The target, a YdhG-like domain-containing protein from Stappiaceae: MDALPPQAAGSLERLRQVILQTVEDDPAISQPIETLKWGEIAFVPTARSGGTTLRIAWKKKKPDFVGLFFHCGTNVSEQIDQFVPKECELDGRRGALFPLAKPLPEAAIKMIAALVLTYRRR

The starting design, a 65-residue minibinder: NYVTAEDLEEAAANGPMPDEFEDLSPAQRARKRRGVAEARRRYEANGGVISEEEMYEIVLRAVNQ

The predicted pose of the binder on its target:
């Protein structure tokens, strides 16, 4: 049984709660389905007109962070770079990383979650 | 859990899959791409259905050839 470090588990659960708050508070976001993809928590959009899958995880190869992940083929990384306060590190084109040593930047996380969950697909 | 068309596209572009597929050599990455292409063929042949477990096995087998 794989256990998360306690600090990572706490940060991941808080990240999950911030995402749930974003969904509740933003009428543009249809309620996503929360599930697992590749063993990671995922929020799968249900509206035909918007959203792409949002994943959250702690990854062993970057143990000092928790992350929020999205399809690398989207332009979400560019939108984060342009519009979101510089309180996270981008993981290439596929994610945003938040240091475990710092409090989660909840306002920034809400902006990112909204970008992902309202992302316009083709 | 089932794989979507978006998941297949992301895997083909070397996006998220289980962490053991992150540090592949160039030869392994080429084999991963062929494994993902095989998974897509099965997805299409099955009317848009493939499980995460089946896709993982196809890709792992390809990478280890």
């Amino acid at each position: 049984m794989d256990a998360l470090p306690p600090q990572a588990a706490g940060s991941l659960e808080r990240l999950r709660q911030v995402i749930l708050q974003t969904v509740e508070d933003d009428p543009a976001i249809s309620q996503p389905i929360e599930t697992l993809k590749w063993g990671e928590i995922a929020f799968v959009p249900t509206a035909r007109s918007g959203g792409t899958t949002l994943r959250i995880a702690w990854k062993k190869k970057k143990p000092d962070f928790v992350g929020l992940f999205f399809h690398c083929g989207t332009n979400v990384s560019e939108q984060i770079d342009q519009f979101v306060p510089k309180e996270c590190e981008l993981d290439g084109r596929r994610g945003a990383l938040f240091p475990l040593a710092k409090p989660l930047p909840e306002a920034a996380i809400k902006m990112i979650a909204a970008l992902v969950l309202t992302y316009r697909r083709r | 859990n089932y794989v979507t068309a978006e998941d297949l596209e992301e895997a083909a572009a070397n996006g998220p899959m289980p962490d053991e597929f992150e540090d592949l050599s160039p030869a392994q990455r080429a084999r991963k791409r062929r494994g993902v292409a095989e998974a897509r063929r099965r997805y299409e042949a099955n009317g848009g259905v493939i499980s995460e477990e089946e896709m993982y096995e196809i890709v792992l087998r390809a990478v280890n050839q």

The site on the target combined aromatic surface with plenty of positive charge. Strands carried Leu36, Lys37, Arg55 and Arg94, while loops supplied Trp38, Lys59, Lys61 and His71. The starting binder gathered Val3, Met17, Pro18, Glu52 and Met55 around the tryptophan and met the lysines and arginines with acidic side chains. All structures and binding effects here are a prediction model's presumably reasonable guesses, and none was measured.

The first trial changed the binder's glutamate 10 to aspartate and glutamate 22 to aspartate. Glu10, in the first helix, had formed a salt bridge with target Arg55 and rested against His71, while Glu22, in a loop, had paired with target Arg94. Predicted binding was essentially unchanged, so the starting design remained the current lead. Asp10 still reached His71, and Asp22 only grazed target Lys61 and Arg94. Both salt bridges were gone, suggesting that negative charge nearby might suffice without direct pairing.

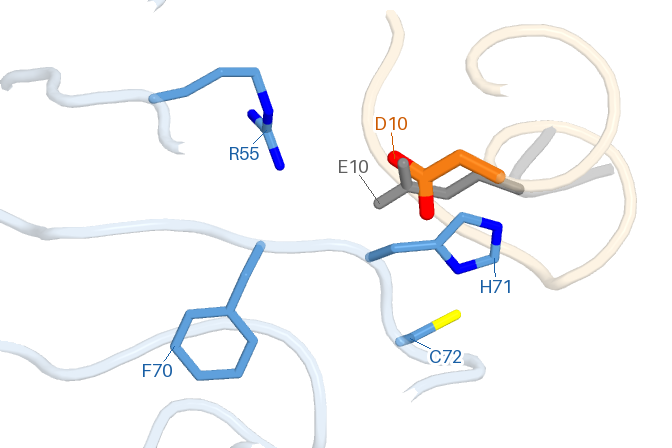
Glutamate 10 to aspartate, with the old side chain gray, the new one orange, and target Arg55, Phe70, His71 and Cys72 blue. These views use one predicted model apiece and draw its polar contacts as dashes; the description keeps to bonds found in a majority of the models.

Next came aspartate 23 to phenylalanine, at a binder loop residue that had lain against target Lys61 in a salt bridge. The calculation disfavored it. The binder could not be placed reliably, so the new contacts were unknown, but losing the charge that complemented the lysine was a plausible cause.

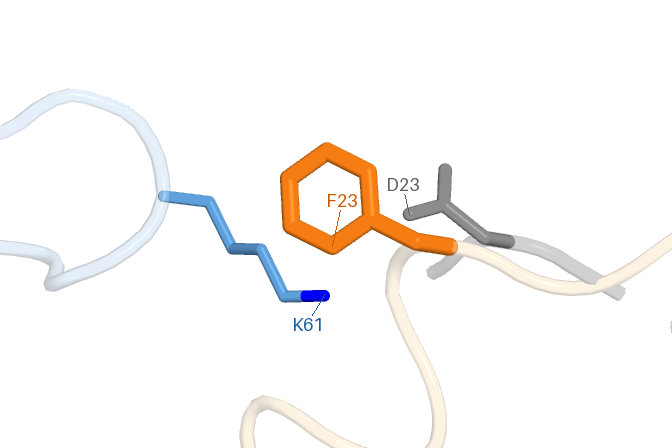
Aspartate 23 to phenylalanine beside target Lys61.

In the binder's third helix, glutamate 52 to arginine replaced a residue that had touched target Lys37 and Trp38 and hydrogen bonded to the Trp38 backbone. Predicted binding was reduced, and no dependable arrangement of the complex emerged. A positive side chain next to Lys37 may have been repelled.

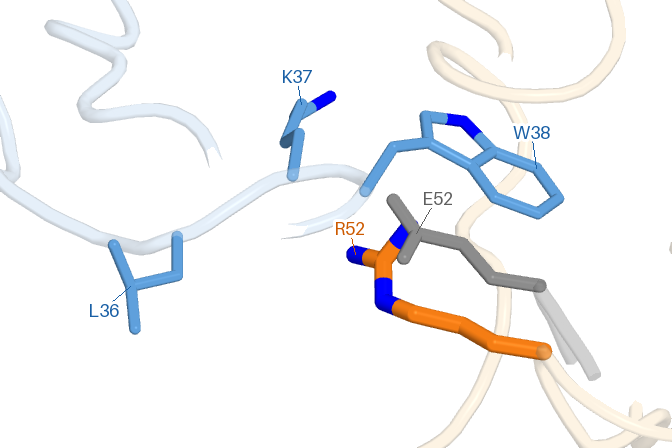
Glutamate 52 to arginine near target Leu36, Lys37 and Trp38.

Glutamate 52 to lysine altered the same contact with target Lys37 and Trp38. This mutation was also disfavored, again leaving the binder's placement uncertain. Neither basic side chain can accept a hydrogen bond as glutamate does, so the lost bond, the reversed charge or both could have been responsible.

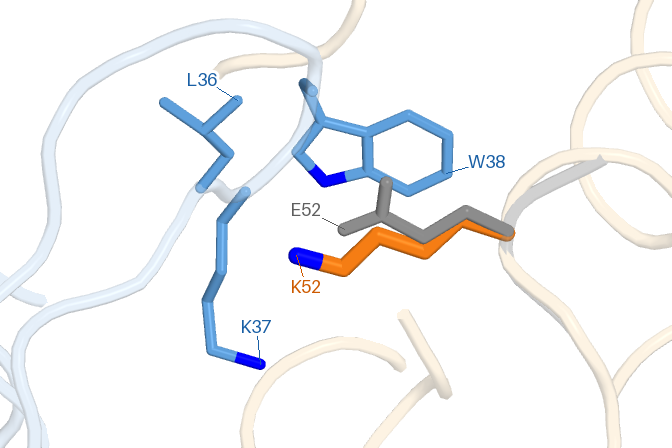
Glutamate 52 to lysine, overlaid on the earlier design's pose, with target Leu36, Lys37 and Trp38.

The following trial changed proline 18 to leucine, where the binder's loop had leaned on target Trp38. It made no appreciable difference to predicted binding and was not kept. Leu18 also lay against the tryptophan, and binder Pro16 gained contact with target Arg94. One modest aliphatic side chain apparently could stand in for another.

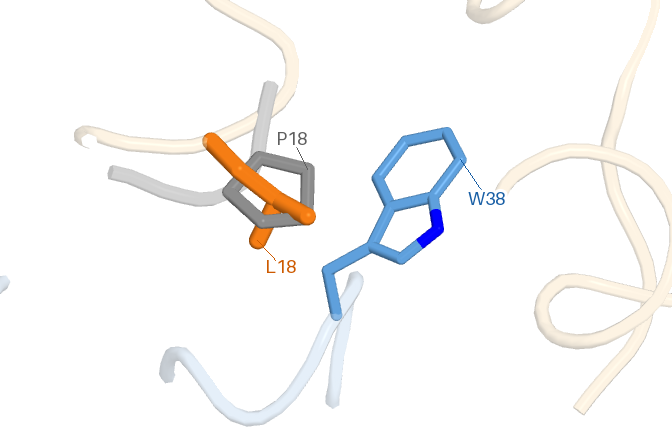
Proline 18 to leucine next to target Trp38.

In the same loop, proline 16 to glycine removed a ring that had only brushed target Trp38, Arg55 and Arg94. Predicted binding improved, and this variant became the current lead. Gly16 itself made just faint contact with Trp38 and Arg55, but binder Asp19 gained a backbone hydrogen bond to target Lys61. Glycine's flexibility probably let the loop settle more comfortably.

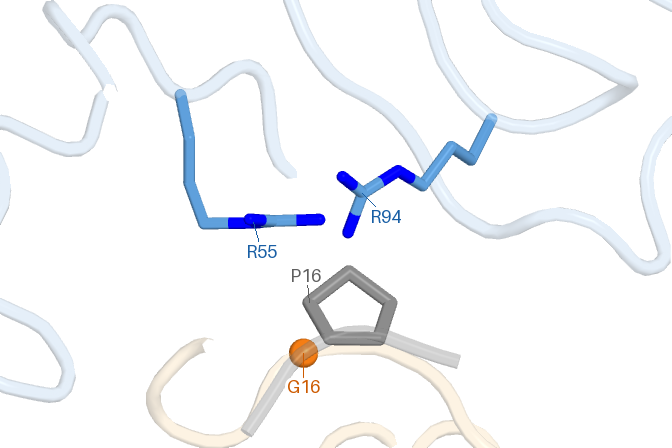
Proline 16 to glycine, with target Arg55 and Arg94.

With Gly16 in place, valine 3 to threonine put a hydroxyl into a binder side chain that had sat against target Trp38. The result was reduced predicted binding. Thr3 held no lasting contact, and binder Asp23 no longer lay against target Lys61, although binder Gly16 gained a backbone hydrogen bond to Trp38 and Tyr56 came to touch it. The tryptophan likely suited a nonpolar neighbor here.

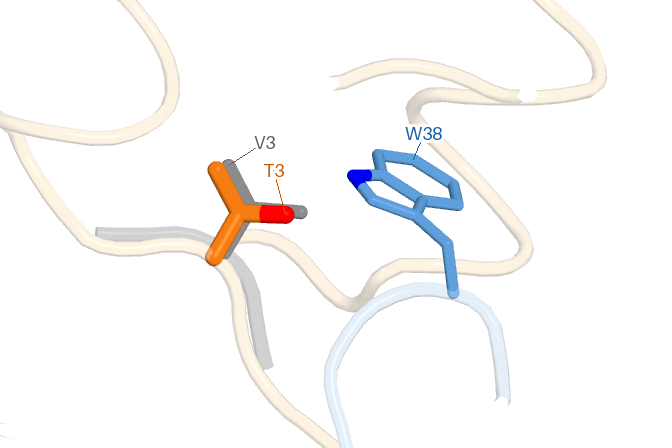
Valine 3 to threonine beside target Trp38.

Glycine 16 to isoleucine added a branched side chain where the binder had skimmed target Trp38 and Arg55. The calculation favored the current lead over this variant. Ile16 settled against Arg55, while binder Asp23 lost its packing against target Lys61. Isoleucine, like proline, restricts the backbone, so loop freedom may have mattered more than added contact.

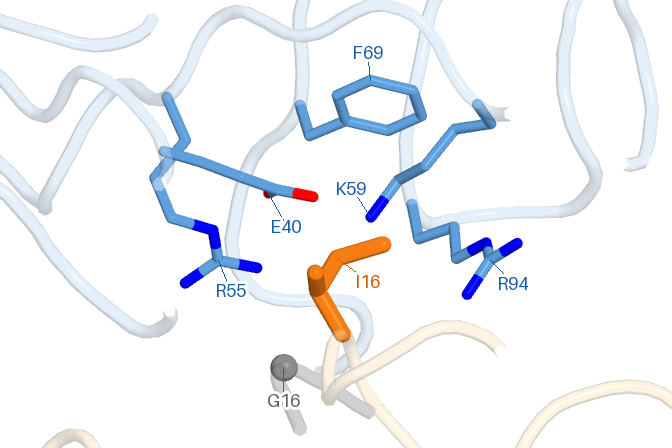
Glycine 16 to isoleucine among target Glu40, Arg55, Lys59, Phe69 and Arg94.

Glutamate 10 to tryptophan was then combined with glutamate 22 to aspartate. Binder Glu10 had engaged target Arg55 and His71, and Glu22 had bridged to Arg94. Predicted binding was sharply reduced, with no trustworthy placement of the binder. Since Asp22 had been tolerated in the first trial, the bulky, uncharged tryptophan was the likelier cause, though it was not tested alone.

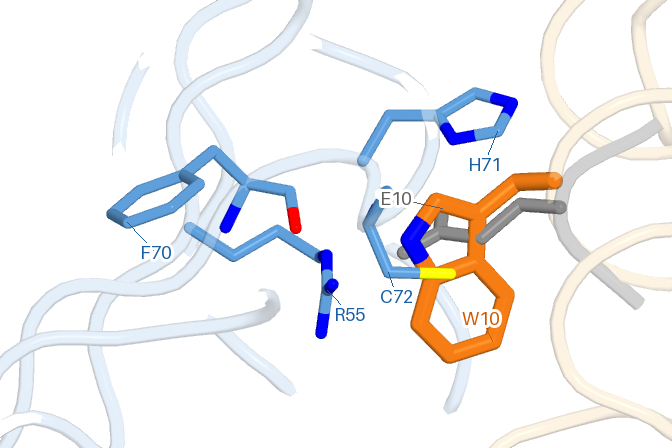
Glutamate 10 to tryptophan, overlaid on the earlier design's pose, with target Arg55, Phe70, His71 and Cys72.

Another trial paired glutamate 22 to glutamine with arginine 29 to leucine. Binder Glu22 had held its salt bridge to target Arg94, whereas Arg29, in the second helix, had no persistent target contact. The pair was favored by the calculation, and both joined Gly16 in the current lead. Gln22 lay against Arg94 and made a backbone hydrogen bond to target Lys61, while binder Asp23 lost its packing on that lysine. Leu29 stayed out of the interface, which pointed toward the glutamine without isolating it.

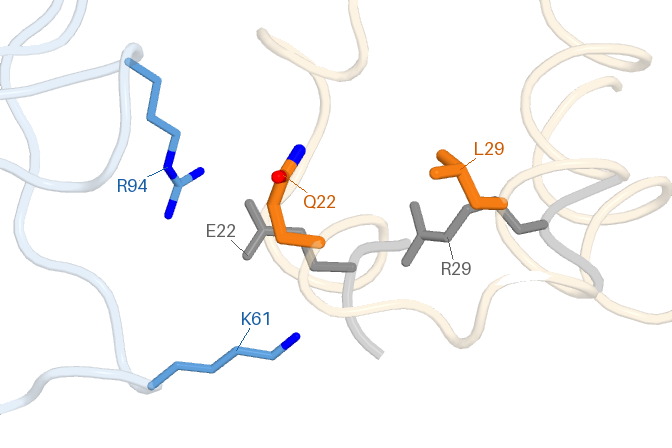
Glutamate 22 to glutamine and arginine 29 to leucine, with target Lys61 and Arg94.

Glutamine 22 to glutamate kept Leu29 but restored the acid at the position touching target Lys61 and Arg94. This reduced predicted binding. Glu22 regained its salt bridge to Arg94 but lacked the backbone bond to Lys61, and binder Asp19 lost a salt bridge it had made with Arg94 in the current lead. Glutamine therefore contributed in its own right, perhaps because a neutral amide did not compete with Asp19 for the arginine.

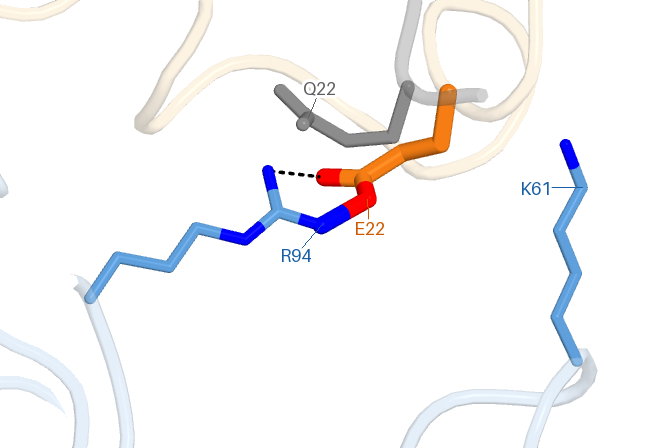
Glutamine 22 to glutamate near target Lys61 and Arg94.

Glutamine 22 to tyrosine came together with methionine 55 to valine. Binder Gln22 had contacted target Lys61 and Arg94, and Met55, in the third helix, had flanked Trp38. The calculation disfavored the combination. Tyr22 preserved the glutamine's contacts and added a hydrogen bond to Arg94, Val55 still touched Trp38, and binder Gly16 gained a backbone hydrogen bond to that tryptophan. These contacts did not explain the result, and neither mutation could be singled out.

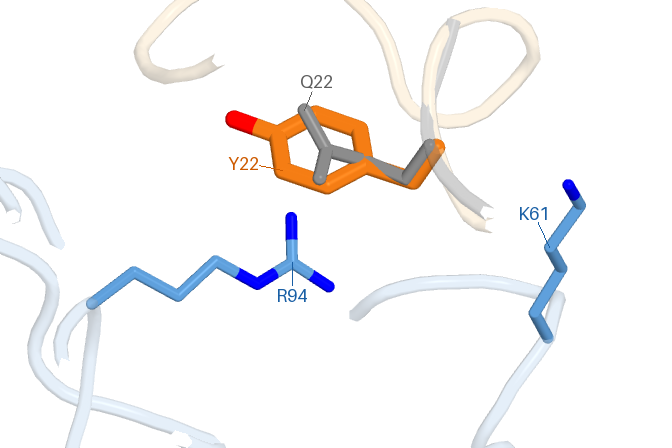
Glutamine 22 to tyrosine, with target Lys61 and Arg94.

Proline 18 to tyrosine placed an aromatic ring where the binder's proline had met target Trp38. Predicted binding was greatly reduced. Tyr18 still touched the tryptophan, but binder Asp19 lost its salt bridge to target Arg94 and sat near the like-charged target Glu40. Binder Gln22 traded its backbone bond to Lys61 for a hydrogen bond to Arg94. Given that leucine had been tolerated, the larger ring probably displaced the loop.

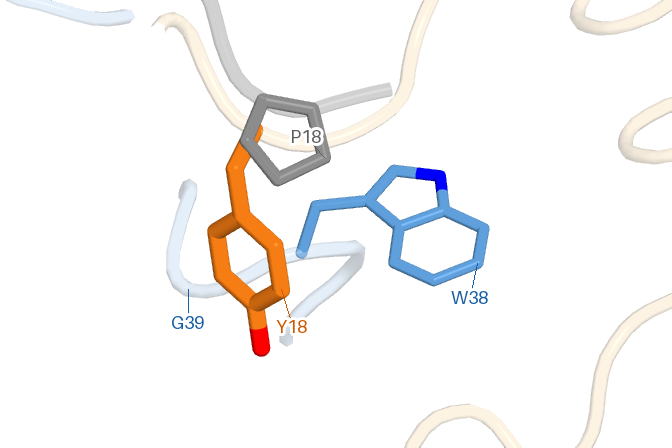
Proline 18 to tyrosine beside target Trp38 and Gly39.

At the binder's amino terminus, asparagine 1 to glutamine lengthened a residue that had hydrogen bonded to the backbone of target Leu36. The mutation improved predicted binding and was carried into the current lead. Gln1 only skirted target Thr35 and Leu36, and binder Gln22 no longer rested on target Arg94. With contacts lost and none clearly gained, the structure offered no evident reason.

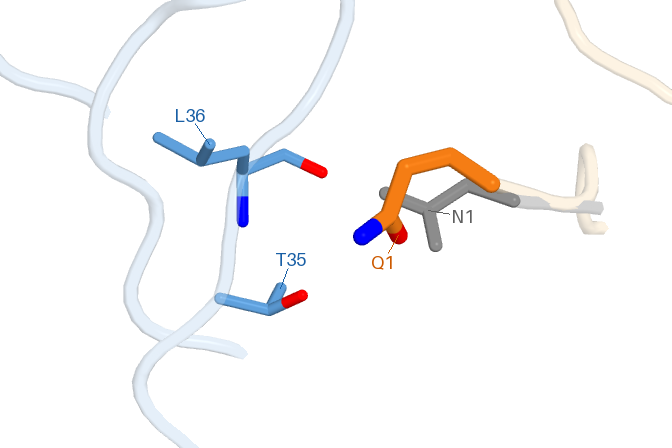
Asparagine 1 to glutamine near target Thr35 and Leu36.

Glutamate 10 to phenylalanine changed only the binder residue that had paired with target Arg55 and touched His71. It was strongly disfavored by the calculation, which gave no reliable geometry for the complex. This echoed the tryptophan trial and suggested that an uncharged ring fitted poorly beside the arginine.

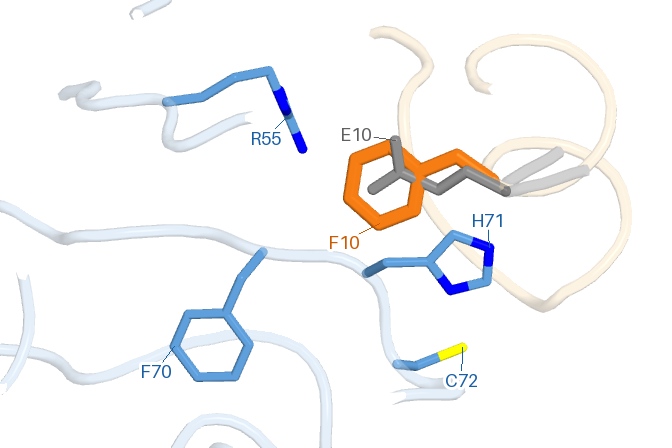
Glutamate 10 to phenylalanine, with target Arg55, Phe70, His71 and Cys72.

Just ahead of the binder's first helix, threonine 4 to tyrosine enlarged a residue that had made glancing contact with target Lys37. A large reduction in predicted binding followed. The binder's position was too uncertain to read contacts from. The ring may have lacked room, or the threonine may have been capping the helix.

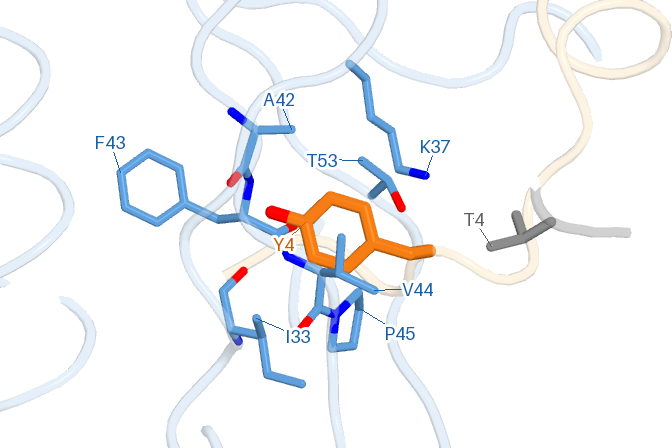
Threonine 4 to tyrosine, overlaid on the earlier design's pose, with target residues including Ile33, Lys37, Phe43 and Thr53.

Glutamate 10 to leucine put an aliphatic side chain in place of the binder's partner for target Arg55 and His71. Predicted binding was markedly reduced. Leu10 retained the His71 contact without the salt bridge, and binder Asp19 lost its pairing with target Arg94, although Gly16 gained a backbone hydrogen bond to target Trp38. Aspartate had also lacked the Arg55 bridge yet was tolerated, so negative charge, or at least polarity, seemed to be what this position needed.

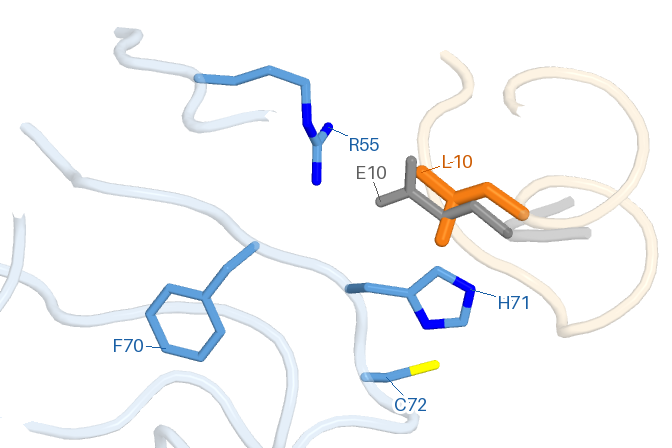
Glutamate 10 to leucine near target Arg55, Phe70, His71 and Cys72.

The best design overall carried asparagine 1 to glutamine, proline 16 to glycine, glutamate 22 to glutamine and arginine 29 to leucine. Its predicted binding was greatly improved over the start, and its interface was modelled with confidence.

Its sequence: QYVTAEDLEEAAANGGMPDEFQDLSPAQLARKRRGVAEARRRYEANGGVISEEEMYEIVLRAVNQ

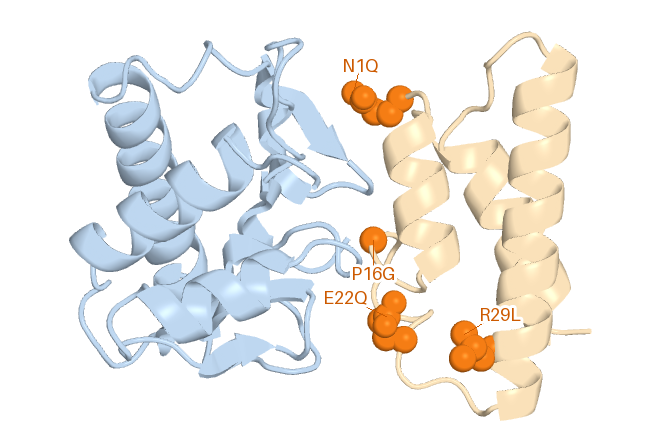
The whole final complex, with the target pale blue, the binder pale orange and the side chains that differ from the start as orange spheres.

For this target, the predictions favored a nonpolar cradle around Trp38, built from binder Val3, Met17, Pro18 and Met55, with acids facing the surrounding positive charges. In the final model, binder Asp7 paired with target Lys37, Glu10 with Arg55, Asp19 with Lys59 and Arg94, and Asp23 with Lys61. Binder Glu52 hydrogen bonded to the Trp38 backbone, and Glu6 to target Thr52 and Thr53. Binder positions 6, 7, 17 and 19 were never varied, so their roles rested on modelled contacts alone.

The calculations also favored a flexible glycine at binder position 16, neutral glutamine over glutamate at 22 and, for unclear reasons, glutamine at 1. They argued most strongly against hydrophobic side chains at 10 and tyrosine at 4 or 18, and also against positive charge at 52, a polar threonine at 3 and an aromatic ring in place of the acid at 23.